Engineer: The target is the pyocin activator protein PrtN, from Gammaproteobacteria.

Target sequence: MKMNDVEVLTVALEGDLLKLHGPIMTGDHLLKALGYASQEALRQSIVRNTVPVPVFKMEKRRGYFVLVKDVANYLAQRRYAIKAGGSYID

Starting minibinder sequence: MSEEEEAEEDANLAALTPSERVVVMQRVTAALKRIAQAGGNKRELVRDEISDYREDLKNDKSMSPSERRISKGAIAVYSRILRRIEAREAAQ

The two are predicted to dock like this:
Amino acid sequence: MKMNDVEVLTVALEGDLLKLHGPIMTGDHLLKALGYASQEALRQSIVRNTVPVPVFKMEKRRGYFVLVKDVANYLAQRRYAIKAGGSYID
Amino acid sequence: MSEEEEAEEDANLAALTPSERVVVMQRVTAALKRIAQAGGNKRELVRDEISDYREDLKNDKSMSPSERRISKGAIAVYSRILRRIEAREAAQ
């Protein structure tokens, strides 16, 4: 089975993110990875259910968390996103 | 100093516009849903929400006046929720 471009990039990004953060991201790293200008913007996105990956809380740890695997997959999908009637070639 | 804290909370809640009150309650509701899903100690997780808002108020230099009011309002709501949890547990 040959991996497509999204799958190849996901594996590469996940590997890099795991080295930097371990399996979860939070705080400023989460905001920057998903393009939120502030914690307040993230809170509004949570209210509106528009965060592009699952967001959760953890016992005894402050803040909101996301999985590195989900972030890597999302970023790779966005890099190669194809809209209806559009193209991502080049 | 409980009376002074409640007066501050009342003032912070009164300062919210109607739309800002809706935002506060929506954020509290969304956070409480995720706190329930976490399966941990609800009291500690509500304290964490208060701490997060206080840290943002202290450190976020770009926070708008409306967002500052919303943050103070959220702290007020969470503080009341926390006191209800603590009172219930103390009565056991």

All structures and outcomes here come from computed predictions, not from measurements.

The first candidate is R34K. What does the binder's arginine touch, and how does lysine compare?

Analyst: Arg34, on helix 2, hydrogen-bonds to the backbone of target Val55 and rests against target Lys57 and Tyr64. The candidate comes out ahead in the prediction and becomes the parent sequence, the base for further mutations. Lys34 keeps the Val55 bond and the Tyr64 contact but leaves Lys57, which may ease crowding between positive side chains.

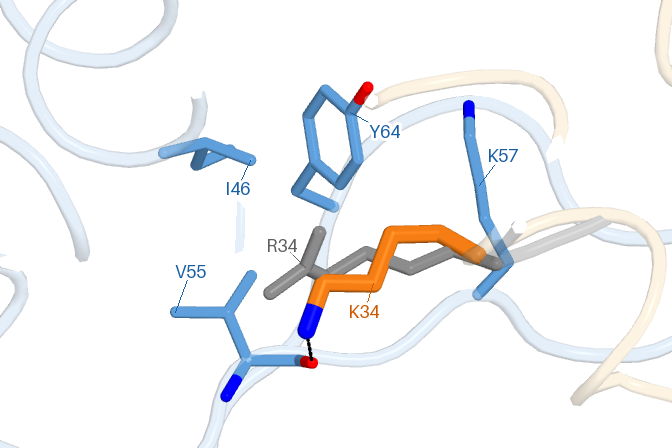
R34K is shown with the old side chain in gray, the new one in orange, and target Ile46, Val55, Lys57 and Tyr64 in blue. Here and below, any dashes link polar atoms that lie close in one sampled model; the text counts only contacts that most of the models share.

Engineer: What about V22T/R27L, on the same helix?

Analyst: Binder Val22 has no consistent partner, while Arg27 lies against target Arg43, Gln44 and Val47 and hydrogen-bonds to Gln44. The pair ranks lower, so the parent sequence stays. Thr22 finds no partner either, and Leu27 retains Arg43 and Val47 but loses Gln44. That missing polar contact is a plausible cause, though the two mutations are not separated.

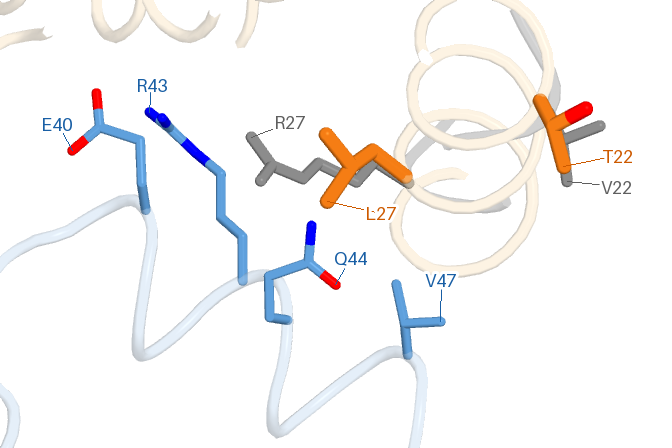
R27L and V22T are shown with target Glu40, Arg43, Gln44 and Val47.

Engineer: How does K34W/M63R do?

Analyst: Binder Lys34 contacts target Val55 and Tyr64, and Met63, in a binder loop, just grazes target Glu40. This candidate falls far behind, with no reliable predicted placement on the target. Tryptophan may be too bulky beside Tyr64, but the new arginine could also be responsible.

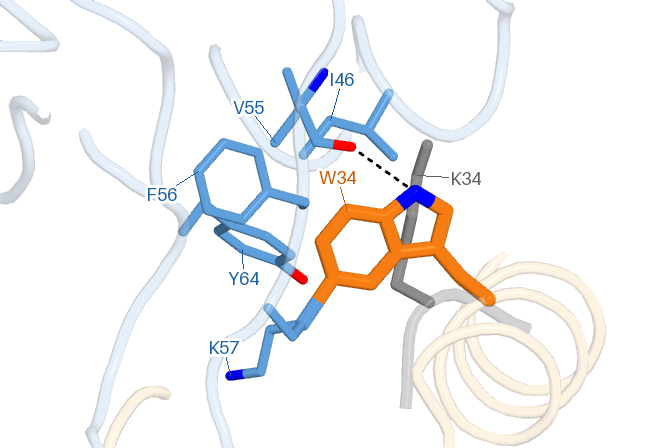
K34W is shown with target Ile46, Val55, Phe56, Lys57 and Tyr64.

Engineer: And R21K/Y53W?

Analyst: Binder Arg21 makes no lasting contact, whereas Tyr53, on helix 3, leans on target Arg43. The candidate ranks far lower, and the complex is too uncertain for new contacts to be read. Position 53 is the likelier cause because it sits in the interface, but this pair cannot establish that.

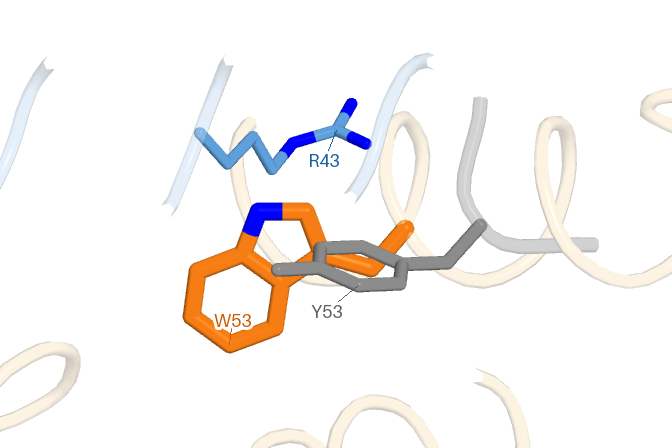
Y53W is shown beside target Arg43.

Engineer: What happens with E49F?

Analyst: Binder Glu49, on helix 3, forms a salt bridge with target Lys57. Phenylalanine comes out far behind in the prediction, without a dependable binding arrangement. A neutral ring cannot replace that charge pairing, which suggests the carboxylate matters here.

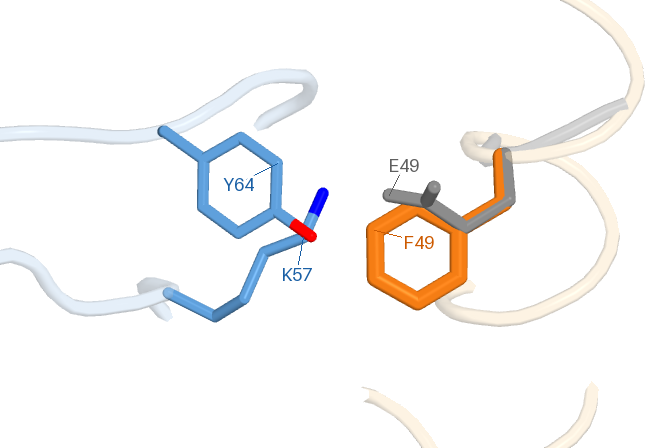
E49F is laid onto the parent sequence's pose, with target Lys57 and Tyr64.

Engineer: Where does R27T/Y53E land?

Analyst: Binder Arg27 spans target Arg43, Gln44 and Val47, and binder Tyr53 also meets Arg43. It lands far lower, and the prediction settles on no trustworthy complex. Glutamate might seem a natural partner for Arg43, but both replacements are smaller and may remove too much packing against this target helix. Their separate effects are unknown.

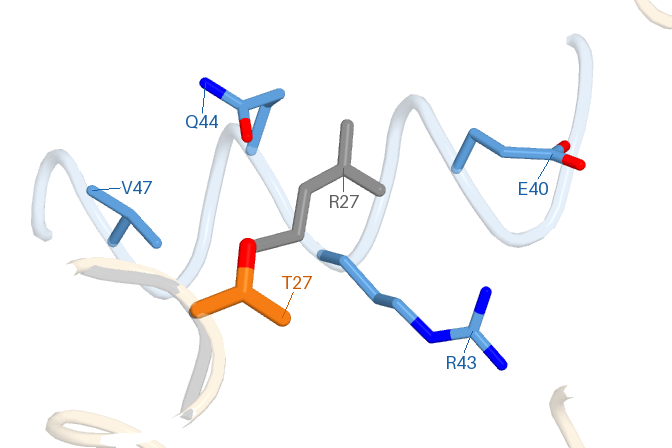
R27T is overlaid on the parent sequence's pose, with target Glu40, Arg43, Gln44 and Val47.

Engineer: What does S51E do?

Analyst: Binder Ser51, on helix 3, only brushes target Arg62. The candidate ranks about level, so the parent sequence still carries R34K alone. Glu51 lies against Arg62 without forming a salt bridge, which may be why the added charge makes little difference.

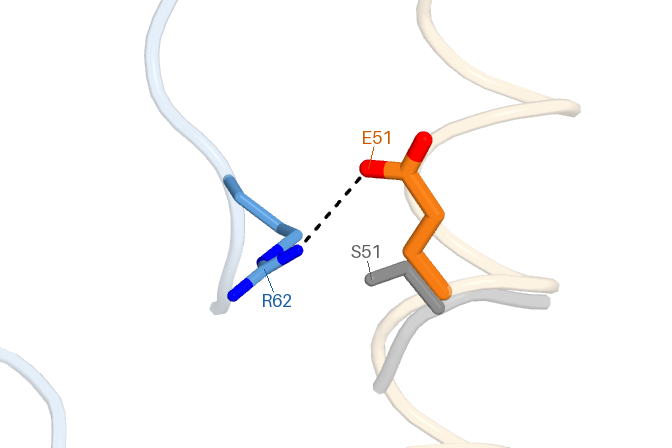
S51E is shown beside target Arg62.

Engineer: And E55W, a turn further along?

Analyst: In the parent sequence, binder Glu55 has only marginal contact with target Arg62. Tryptophan ranks far lower and leaves the binder's placement uncertain. So faint a contact does not explain so large a drop, though added bulk or the loss of longer-range attraction to Arg62 could contribute.

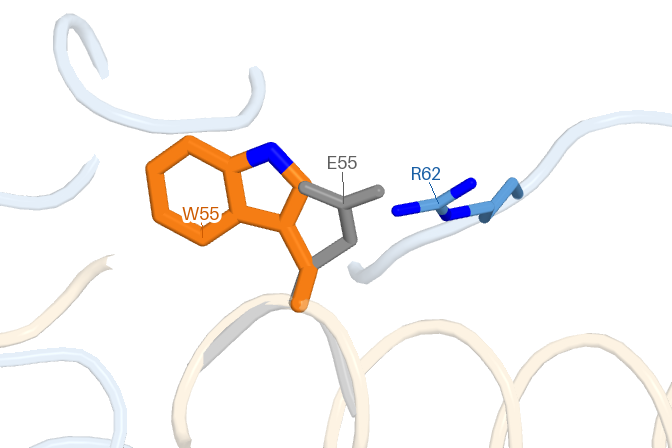
E55W is laid onto the parent sequence's pose, beside target Arg62.

Engineer: How does K34L compare?

Analyst: Binder Lys34 hydrogen-bonds to the backbone of target Val55 and sits against target Tyr64. Leucine comes out ahead, and this candidate becomes the parent sequence. Leu34 gives up the hydrogen bond but stays on Tyr64. Elsewhere, binder Glu49 gains a hydrogen bond to Tyr64, while binder Asp52 loses its packing against target Arg62. A compact, uncharged side chain probably suits a site bordered by an aromatic ring and the positive target Lys57.

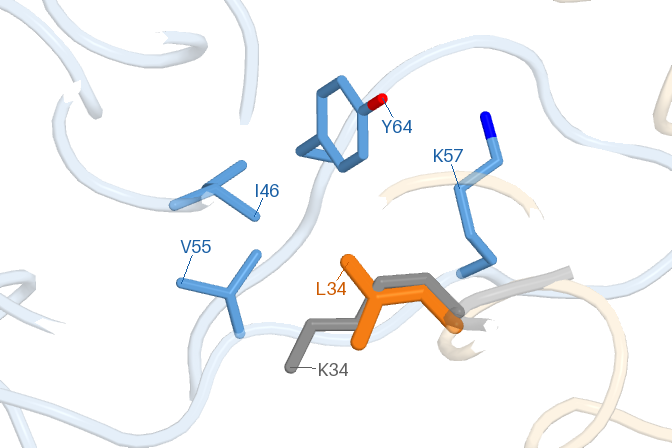
K34L is shown with target Ile46, Val55, Lys57 and Tyr64.

Engineer: What about E67Y, on helix 4?

Analyst: Binder Glu67 touches target Glu40, putting negative charges close together. The candidate ranks far lower. Tyr67 still touches Glu40. Binder Arg27 gains a salt bridge to Glu40 but loses its hydrogen bond to target Gln44, and binder Asp56 leaves target Gln39. New hydrogen bonds link the binder's Asn41 backbone to target Glu59 and its Ser51 to target Arg62. The losses may outweigh the gains, but these mixed changes do not clearly explain the drop.

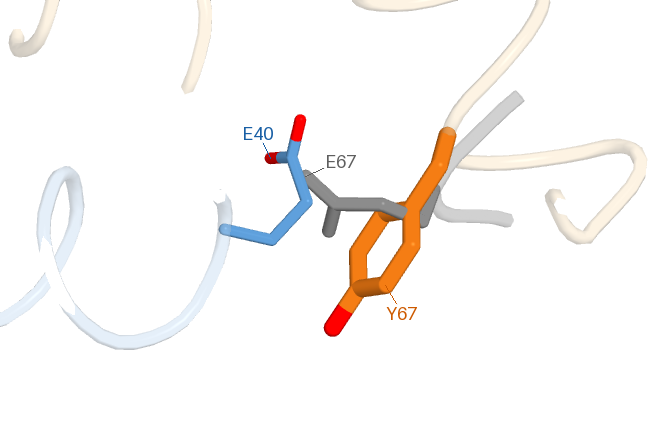
E67Y is shown beside target Glu40.

Engineer: How does Y53W fare by itself?

Analyst: Binder Tyr53 rests on target Arg43. Tryptophan alone comes out far behind in the prediction. Trp53 keeps that contact, while binder Arg27 moves its charge away from Arg43 and pairs with target Glu40, and binder Leu34 reaches target Lys57. None of this looks harmful, so the contacts leave the result unexplained. The site may need tyrosine's particular shape or its hydroxyl.

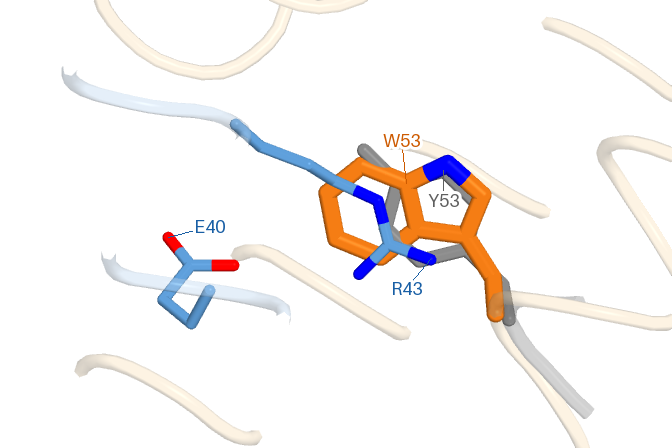
Y53W is shown with target Glu40 and Arg43.

Engineer: What comes of E55Y/M63Y?

Analyst: Binder Glu55 skims target Arg62, and binder Met63 now lies against target Glu40. The pair ranks lower. Tyr55 settles against Arg62 and Tyr63 hydrogen-bonds to target Arg43. Among other shifts, binder Asp52 gains packing on Arg62 while binder Asp48 loses it. Removing an acid near Arg62 may cost more than the rings supply, though neither mutation can be blamed alone.

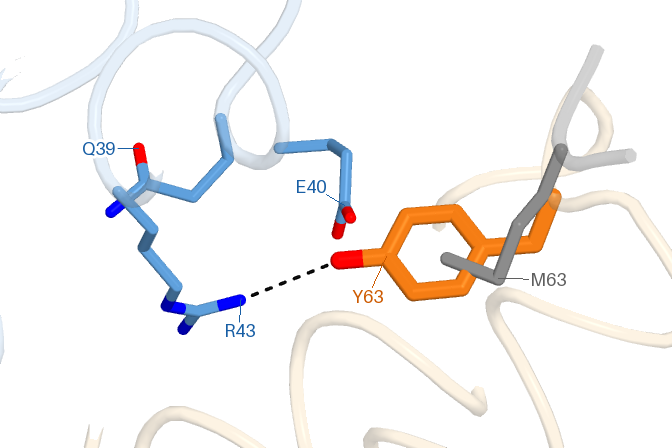
M63Y is shown with target Gln39, Glu40 and Arg43.

Engineer: And A30S?

Analyst: Binder Ala30, on helix 2, sits against target Val47. The prediction is essentially a tie, and the parent sequence keeps alanine. Ser30 makes the same contact, suggesting that either small side chain fits.

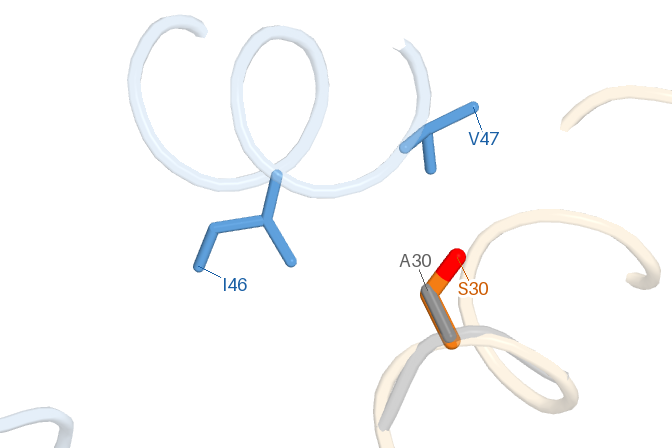
A30S is shown with target Ile46 and Val47.

Engineer: How does N41D/D48L rank?

Analyst: Asn41, in a binder loop, scarcely reaches target Glu59, and binder Asp48 lies against target Arg62. The candidate falls far behind, with no credible docked arrangement. It adds a negative charge near a glutamate and removes one beside an arginine, so either mutation could spoil the charge match.

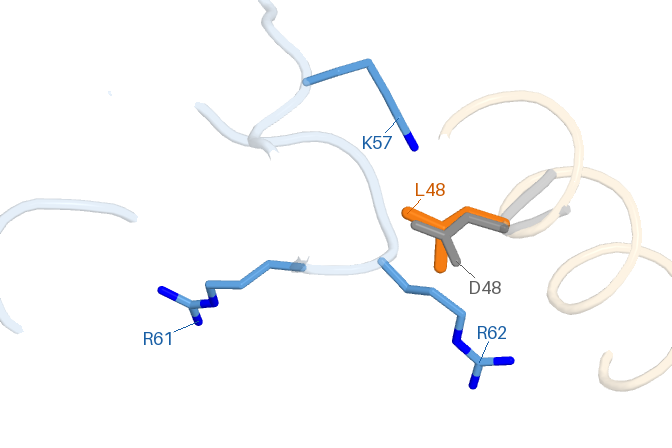
D48L is overlaid on the parent sequence's pose, with target Lys57, Arg61 and Arg62.

Engineer: What about R27M?

Analyst: Binder Arg27 hydrogen-bonds to target Gln44 and lies along Val47 and the similarly charged Arg43. Methionine ranks far lower. Met27 keeps Arg43 and Val47 but loses Gln44, as leucine did. Binder Asp56, Asp60 and Glu67 no longer crowd the charge of target Glu40, yet that does not compensate. Arginine's polar tip seems to supply something that hydrophobic packing cannot.

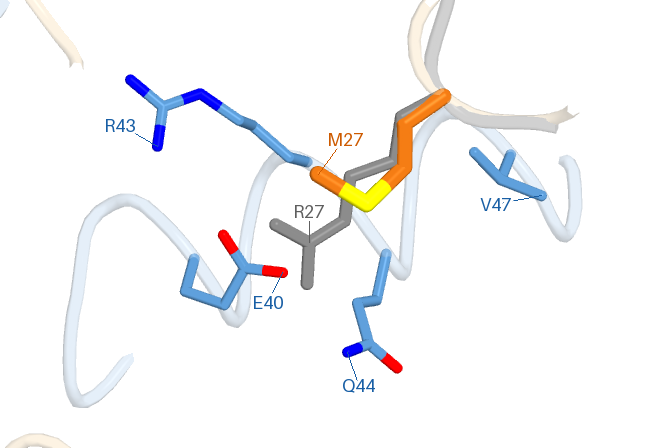
R27M is shown with target Glu40, Arg43, Gln44 and Val47.

Engineer: What happens with N41S/S51E?

Analyst: Binder Asn41 grazes target Glu59, and in this parent sequence Ser51 rests against target Arg62. The pair ranks higher, and both mutations are carried forward. Ser41 has no stable target contact, and Glu51 stays on Arg62. Binder Arg27 gains a salt bridge with target Glu40, and binder Asp60 no longer sits close to that like charge. A better charge match may help, although the same shifts appear in lower-ranking candidates. S51E alone ties in the Lys34 background and N41S is not tested alone, so the credit goes to the pair.

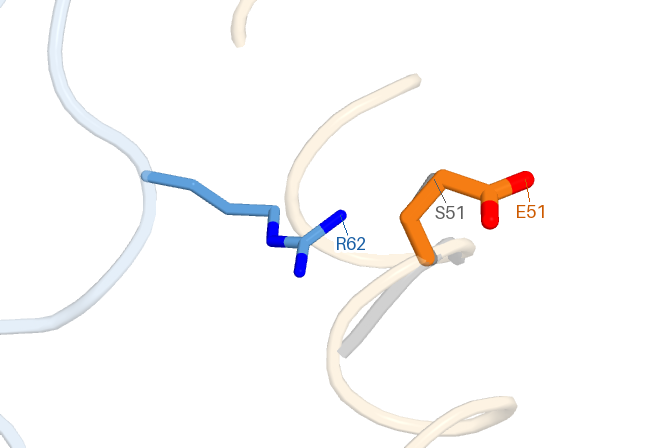
S51E is shown with target Arg62.

Engineer: How about Y53F?

Analyst: Binder Tyr53 lies against target Arg43, and this mutation removes only its hydroxyl. The candidate comes out far behind in the prediction. Phe53 still meets Arg43. Together with the tryptophan result, this suggests that the hydroxyl matters, although no modelled hydrogen bond to the target accounts for it.

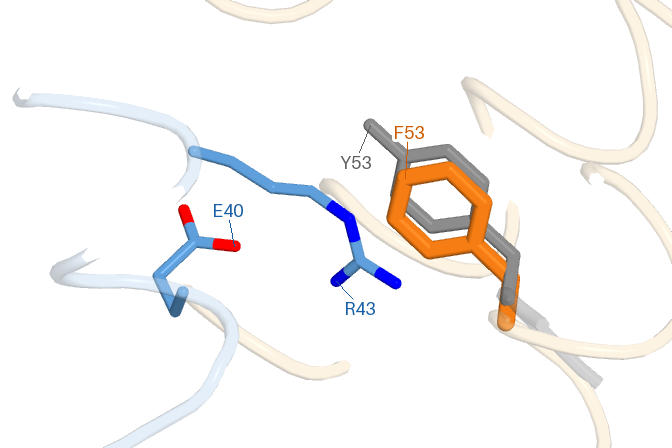
Y53F is shown with target Glu40 and Arg43.

Engineer: And E67K?

Analyst: Binder Glu67 sits against the equally negative target Glu40. Reversing the charge ranks lower, so the parent sequence stands. Lys67 touches Glu40 without forming a salt bridge. Binder Leu34 gains contact with target Val55 and the Ser41 backbone bonds to target Glu59, but binder Asp56 and Met63 lose their packing on target Gln39 and Glu40, respectively. Tyrosine at 67 also costs the Gln39 contact, so glutamate may help position this part of the binder.

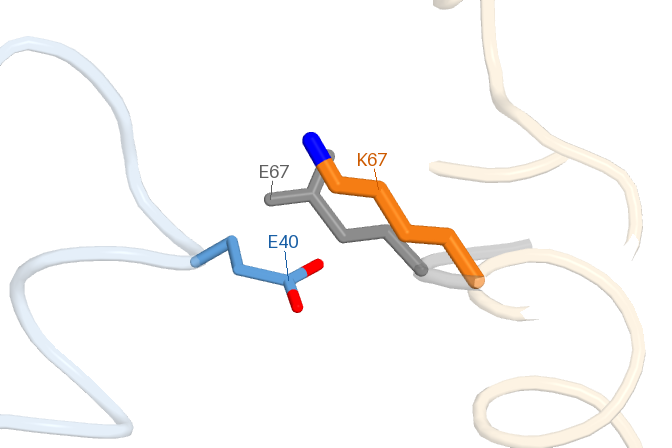
E67K is shown beside target Glu40.

Engineer: Which candidate is best overall?

Analyst: The one carrying R34L/N41S/S51E relative to the start. It ranks far higher than the starting design, and its interface is predicted with confidence.

Its sequence is: MSEEEEAEEDANLAALTPSERVVVMQRVTAALKLIAQAGGSKRELVRDEIEDYREDLKNDKSMSPSERRISKGAIAVYSRILRRIEAREAAQ

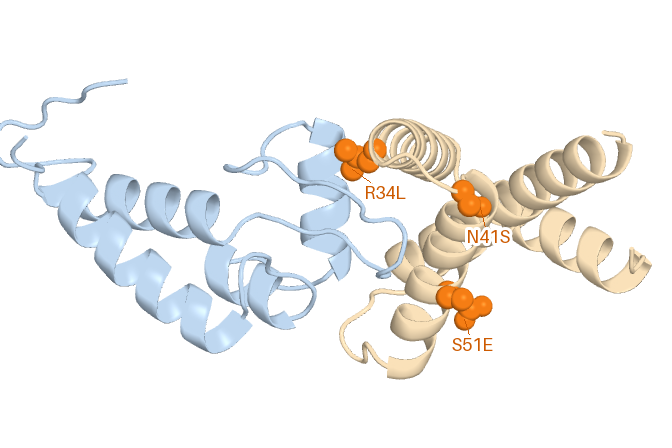
The whole final complex shows the target in pale blue and the binder in pale orange, with side chains that differ from the start as orange spheres.

Engineer: So what does this target want from a binder?

Analyst: Along the target helix from Gln39 to Val47, the predictions favor arginine at binder position 27, long enough to lie across Arg43 and Val47 and polar enough to engage Gln44 and Glu40. They favor tyrosine at 53 against target Arg43, which also forms a salt bridge with binder Asp56. At position 30, alanine or serine fits against target Val47.

On the target loop, they favor acidic binder residues facing the basic ones: Glu49 pairs with target Lys57 and bonds to Tyr64, while Asp48, Glu51 and Asp52 gather around target Arg62. At binder position 34, leucine suits target Tyr64 better than lysine or arginine does. Binder Ser41 is supported only together with Glu51.

The predictions argue against hydrophobic replacements for binder Arg27, other aromatics for Tyr53, and rings in place of Glu49 or Glu55. They also prefer Glu67 to tyrosine or lysine despite its nearness to target Glu40, so an apparent charge clash is not enough reason to replace a residue.